# Designing a minibinder for a cytochrome b5 heme-binding domain

The target, a cytochrome b5 heme-binding domain-containing protein from Oppiidae, presents a site where aromatic and aliphatic side chains lie among polar groups and loops. A binder must cover the greasy parts without stripping water from polar atoms that then find no partner. Every structure and binding effect described here is computed, not measured.

Target sequence: MSNNKSAKSYTIDEVAKHKTKDSLWIIISGEVFDVTKFVAKHPGGCDPIMNFAGKDATNAFVGTHSDNADKLKTQYKIGVIKKP

Starting binder, 93 residues: SNEEENLVTEDSKEYAKIALKVLRKNYKDFLNDKDLKEIISILEKLPTKKNVREAREKIMRFIKRMRKEGKISEEEEKILWFKFFVFPDLLMN

Structure prediction before any mutation:
């Protein structure tokens, strides 16, 4: 295994498969986040996230993402989007 | 219990901080709106667990009203649901 701690890369099609409450990923600014644990903890608040399940949610984060990016990455980031 | 609902927690304070930022930044043109003023007042006064729950309920109704009145698009509505109910909860400790 590589000593490099770089995130793994995923295609958009791979991320799109993770669109259910059992496995839910979103894309933010080219980064991939597994938010499945969040959905499991917040059943009453999970419906709005389904609008972006397996999809790019960057526009929903505009204006606030940079202020809190470190928390989000530490808790949920699993990789980046693979370039074509 | 009733006493637990009157507590100010780290999560309730953080929600209030994020929600107020979203309200003031994204809805400046609507700040004279009666429902928005009430939401802001609740969150600014004392962000107890009870007050945050009440504010979240009022925010849900506000978003639905804005969409029904045609003041926001379907896409803008989805973004607001995310900003108020997903983004803050993702960030809370």

The binder engages the site mainly through helix 4, with helix 1 alongside. Each trial is made on the best design so far, called the working design. Substitutions always refer to the binder.

Trial 1. Phe87→Ser with Asp89→Met, both in helix 4, is predicted to strengthen binding greatly. Phe87 lies against the target's Phe61 and Thr64. The smaller serine keeps Phe61, trades Thr64 for Val62 and hydrogen-bonds to the Val62 backbone, while Met89 touches the target's Phe38 and His42 just as aspartate does. Satisfying a loop backbone group may explain the gain, though neither substitution is tested alone. Both enter the working design.

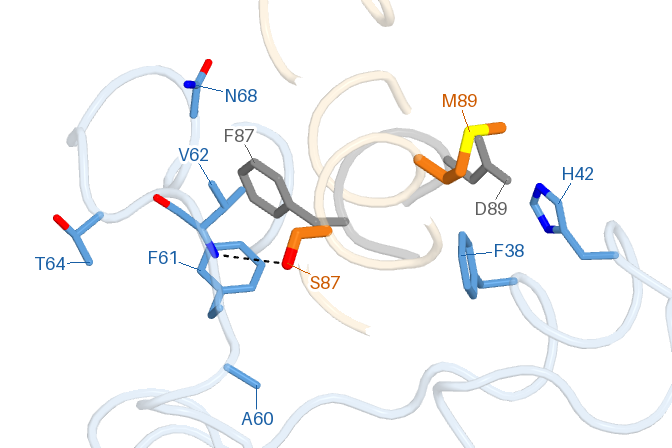
Phe87→Ser and Asp89→Met, with old side chains gray, new ones orange, and target residues including Phe38, His42, Phe61 and Val62 blue. Only one of the repeated predictions is pictured each time, with dashes for its possible hydrogen bonds; the text goes by what most predictions agree on, which may be fewer bonds.

Trial 2. Trp81→Leu with Phe82→Lys is predicted to weaken binding severely. In the working design, Trp81 rests on the target's Pro48, and Phe82 sits among its Ile49, Phe52, Ala57, Ala60 and Phe61. The variant cannot be placed reliably, so its contacts are unknown, but burying a charge in that hydrophobic patch would plausibly be costly. Neither substitution is kept.

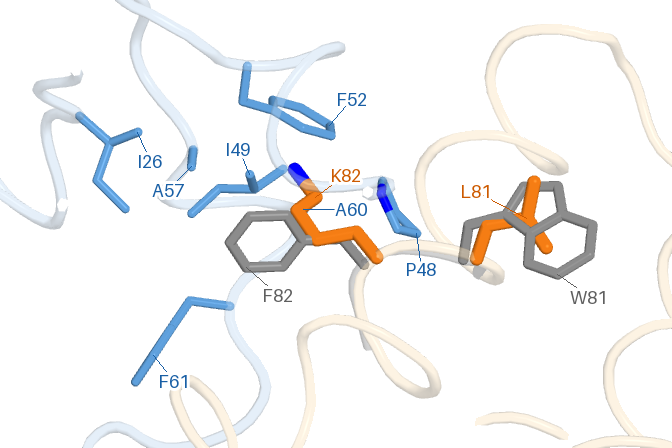
Trp81→Leu and Phe82→Lys, overlaid on the earlier pose, near target Pro48, Ile49, Phe52 and Phe61.

Trial 3. With Phe82→Met and Phe85→Arg, the binder is predicted to bind far more weakly. Methionine reaches most of the same target patch, exchanging Ala57 for Pro48. Phe85 only grazes Pro48, and arginine finds no lasting partner. Binder Ile79 also shifts from the target's Ala60 to Asn59, and Ile18 gains Thr64. A flexible chain may fill the patch less well than a flat ring, although Arg85 could share the blame. Both are dropped.

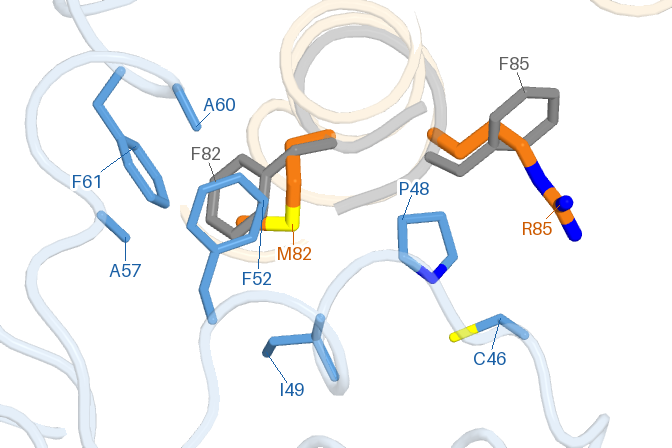
Phe82→Met and Phe85→Arg beside target Pro48, Ile49, Phe52 and Phe61.

Trial 4. Lys78→Leu with Leu90→Val is predicted to impair binding badly. Lys78 lies along the target's Asn51 and Phe52, while Leu90 meets a second hydrophobic cluster of Phe38, Leu72 and Tyr76. No dependable binding arrangement emerges. Valine is shorter and less suited to a helix, so it may leave that cluster poorly filled. The working design stands.

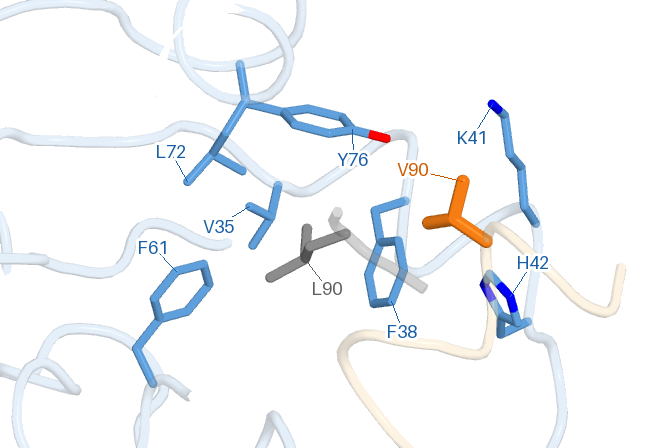
Leu90→Val, overlaid on the earlier pose, among target Phe38, Phe61, Leu72 and Tyr76.

Trial 5. Lys78→Thr with Phe82→Tyr is predicted to weaken binding sharply. The variant's position is too uncertain to read contacts from it. Tyrosine keeps the ring but adds a hydroxyl, which may lack room or a partner in the target's greasy patch, and threonine offers less reach toward its Asn51 and Phe52. Neither is retained.

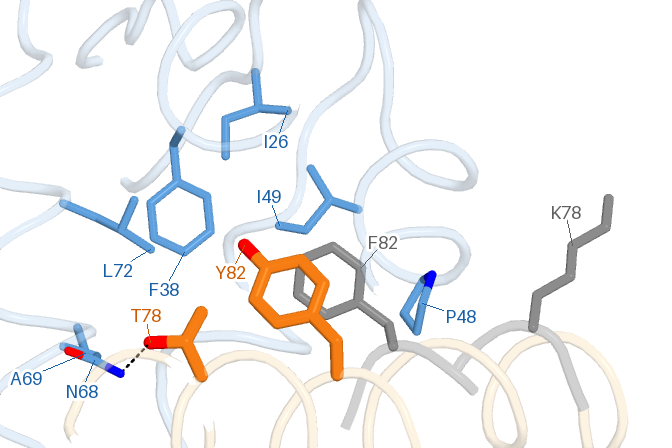
Lys78→Thr and Phe82→Tyr, shown with target Ile26, Phe38, Pro48 and Ile49.

Trial 6. The variant carrying Phe85→Met and Asn93→Glu is predicted to bind more weakly. Met85 sits more firmly on the target's Pro48. At the binder's tail, Glu93 keeps a backbone hydrogen bond to the target's Gln75 and adds a salt bridge to Lys41, a hydrogen bond to Tyr76 and contact with Phe38. These richer contacts do not explain the loss, and the pair is discarded.

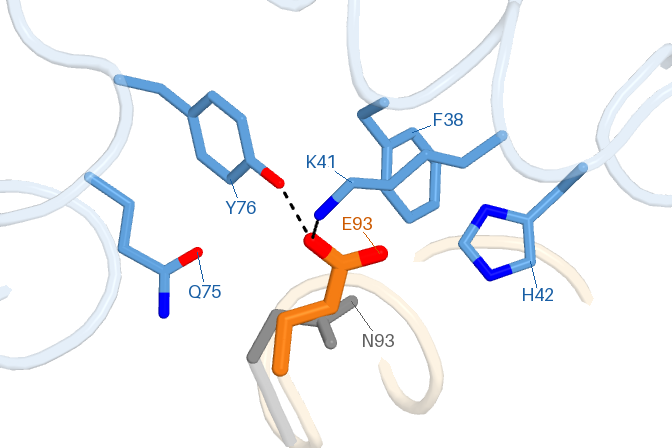
Asn93→Glu near target Phe38, Lys41, Gln75 and Tyr76.

Trial 7. Ile18→Thr with Lys78→Arg is predicted to impair binding. In helix 1, Ile18 just brushes the target's Val62, whereas threonine meets His65. Arginine preserves lysine's contacts with the target's Asn51 and Phe52, and binder Met89 picks up Cys46. Little is visibly lost, so the cause is unclear. The working design is unchanged.

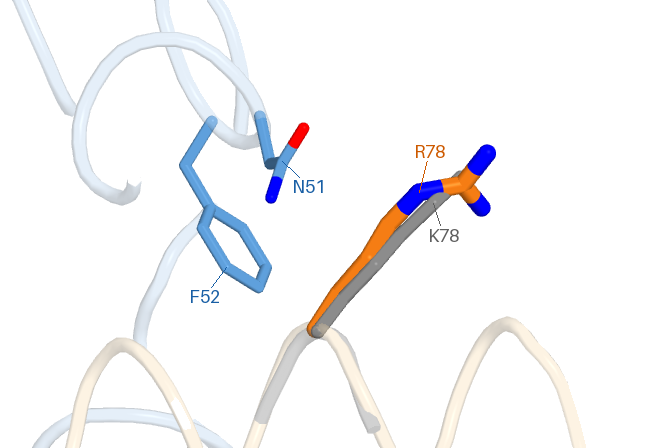
Lys78→Arg beside target Asn51 and Phe52.

Trial 8. Lys78→Leu, now with Lys83→Thr, is predicted to weaken binding greatly. Lys83 normally rests against the target's Ala60, and a short, branched threonine may fail to cover it. The model cannot settle where this variant sits. Leu78 also appears in trial 4, which makes it suspect, but each time it has a companion. Both substitutions are set aside.

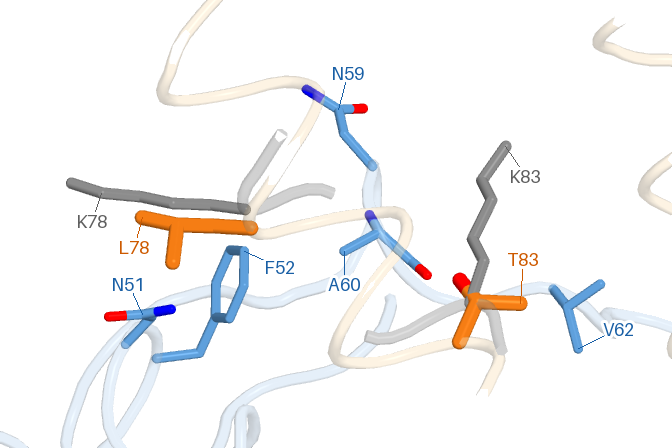
Lys78→Leu and Lys83→Thr, overlaid on the earlier pose, with target Asn51, Phe52, Ala60 and Val62.

Trial 9. Trp81→Met with Met89→Asp is predicted to improve binding. Methionine holds the target's Pro48 with less bulk than tryptophan. The restored Asp89 touches the target's Phe38 but not His42, and binder Ile18 gains Thr64. These small shifts do not say which substitution helps, but the result suggests that the gain in trial 1 owes more to Ser87 than to Met89. Both join the working design.

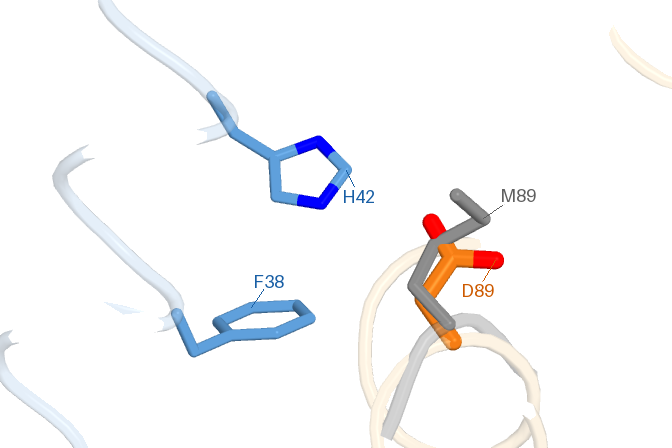
Met89→Asp next to target Phe38 and His42.

Trial 10. With Phe82→Ser and Lys83→Leu, the binder is predicted to bind much more weakly, and no trustworthy complex results. Serine is probably too small and polar for the patch around the target's Phe52 and Phe61. Leucine removes the long, charged chain that now lies over its Ala60 and Val62. Neither goes forward.

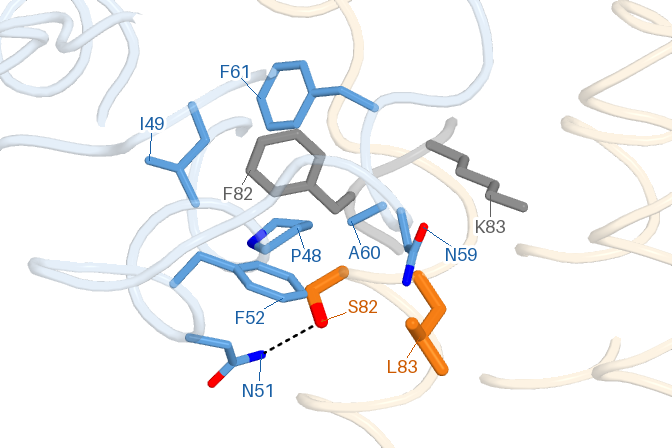
Ile49, Phe52, Ala60 and Phe61 of the target, shown with the binder's Phe82→Ser and Lys83→Leu.

Trial 11. Ile18→Ser with Lys83→Asp is predicted to impair binding severely. Ile18 covers the target's Val62 and Thr64, but serine scarcely reaches Thr64. Asp83 leaves the target's Ala60 and Val62 for Thr64. Binder Val22 also loses Val62, and Glu14 loses its hydrogen bonds to Thr64 and Asn68. Both helices seem to loosen their hold on this target loop, and the pair is dropped.

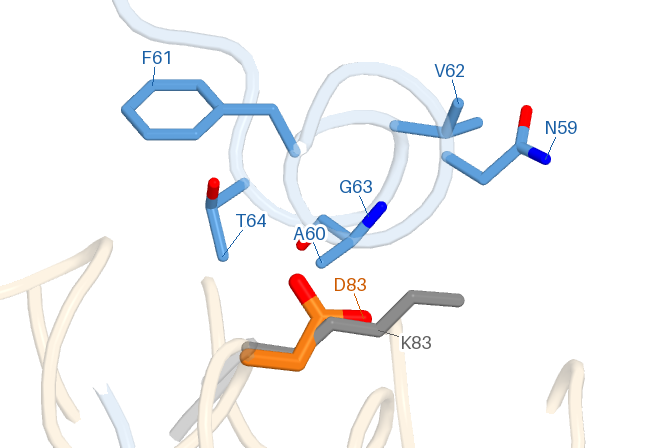
Lys83→Asp along the target loop, including Ala60, Val62 and Thr64.

Trial 12. Phe82→Tyr with Phe85→Tyr is predicted to weaken binding drastically. Again the variant's placement is unreliable. Phe85 has only a glancing contact with the target's Pro48, and Tyr82 also features in trial 5, so a hydroxyl in the hydrophobic patch is the likelier cause. Both phenylalanines stay.

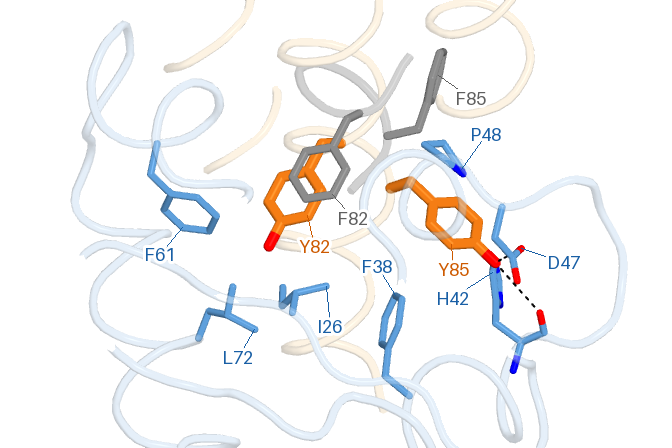
Phe82→Tyr and Phe85→Tyr with target Phe38, His42, Pro48 and Phe61.

Trial 13. Asn26→Asp with Lys78→Pro is predicted to leave binding about the same. Position 26, in helix 1, has no persistent target contact either way. Pro78 keeps the target's Asn51 but loses Phe52, and binder Ile18 loses Thr64. Lysine's length and charge therefore seem dispensable, which cautions against blaming earlier losses on their removal. The working design remains as it is.

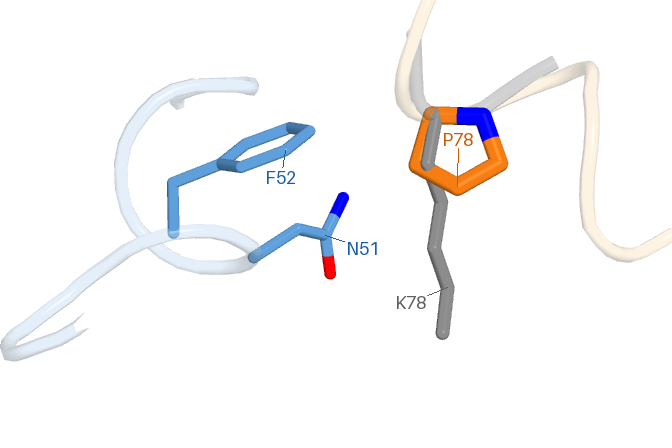
Lys78→Pro near target Asn51 and Phe52.

Trial 14. The variant with Val22→Arg and Lys78→Phe is predicted to bind far more weakly, and its contacts cannot be established. Val22, in helix 1, makes a compact nonpolar contact with the target's Val62, which a large, charged arginine may disrupt. A ring at position 78 could also crowd the target's Asn51 and Phe52. Neither is adopted.

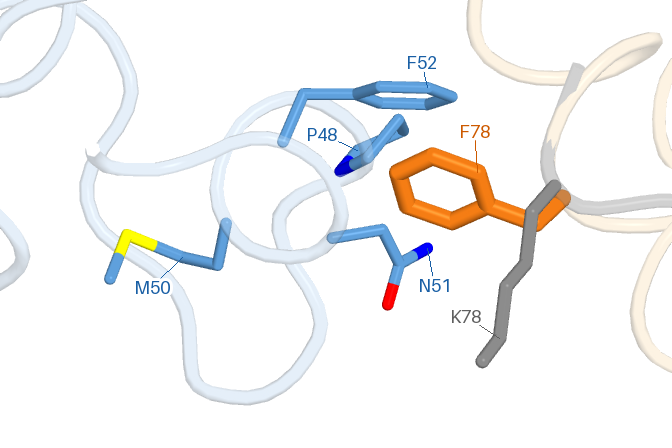
Lys78→Phe, overlaid on the earlier pose, beside target Pro48, Asn51 and Phe52.

Trial 15. Lys78→Tyr with Ile79→Arg is predicted to weaken binding. Tyr78 keeps the target's Asn51 and Phe52, Arg79 keeps Ala60, and binder Lys83 gains a hydrogen bond to the Asn59 backbone. The contacts offer no clear explanation, although a charged residue may suit the alanine's methyl group less well than isoleucine does. Both are left behind.

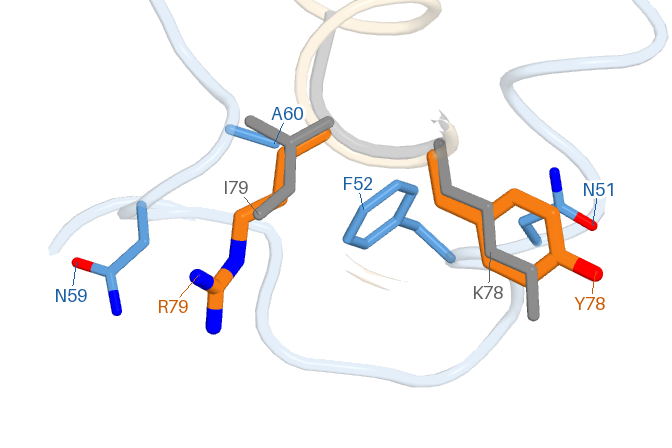
Lys78→Tyr and Ile79→Arg with target Asn51, Phe52, Asn59 and Ala60.

Trial 16. With Glu14→Leu and Lys83→Arg, the binder is predicted to bind more tightly. In helix 1, Leu14 gives up hydrogen bonds to the target's Thr64 and Asn68 and simply leans on Asn68. Arg83 still covers the target's Ala60 and Val62 and adds a hydrogen bond to the Asn59 backbone, a natural role for a guanidinium group. Binder Lys17 gains Thr64 and Leu90 gains Phe61, while Ser87 loses a hydrogen bond to the Ala60 backbone. The credit cannot be divided, and both substitutions are kept.

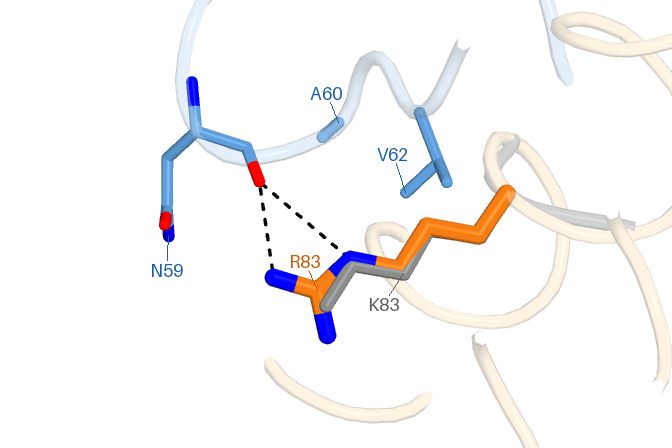
Lys83→Arg beside target Asn59, Ala60 and Val62.

The best design overall carries Glu14→Leu, Trp81→Met, Lys83→Arg and Phe87→Ser. It is predicted to bind far more tightly than the starting binder, with a confidently modelled interface.

Final sequence: SNEEENLVTEDSKLYAKIALKVLRKNYKDFLNDKDLKEIISILEKLPTKKNVREAREKIMRFIKRMRKEGKISEEEEKILMFRFFVSPDLLMN

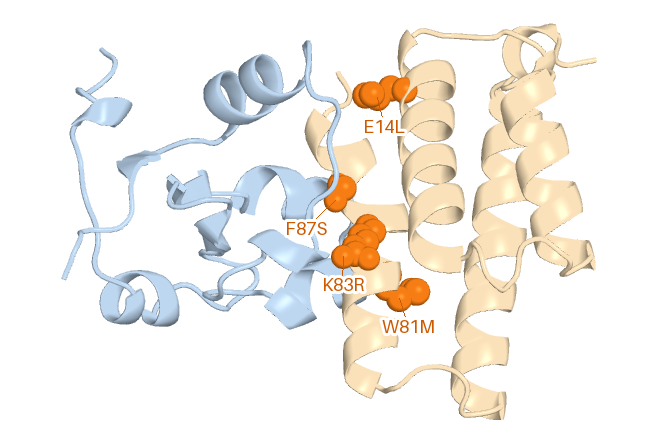
The final complex, with the target pale blue, the binder pale orange, and side chains that differ from the start as orange spheres.

The predictions favor a hydrophobic core along binder helix 4: Phe82 in the target's Ile49, Phe52 and Phe61 patch, Leu90 against its Phe38, Leu72 and Tyr76, and Val86 and Met81 by its Pro48. For the target's loop around Val62, they favor a long, basic residue at binder position 83 and a small hydrogen-bonding one at 87, with Ile18 and Val22 supplying nonpolar cover and Leu14 resting on the target's Asn68 nearby.

Above all, they argue against replacing Phe82, even with tyrosine or methionine. They also discourage shortening positions 83 or 90, making 18 or 22 polar, and placing leucine or an aromatic ring at 78. Because every trial pairs two substitutions, these preferences are inferences, firmest where a pattern recurs with different companions.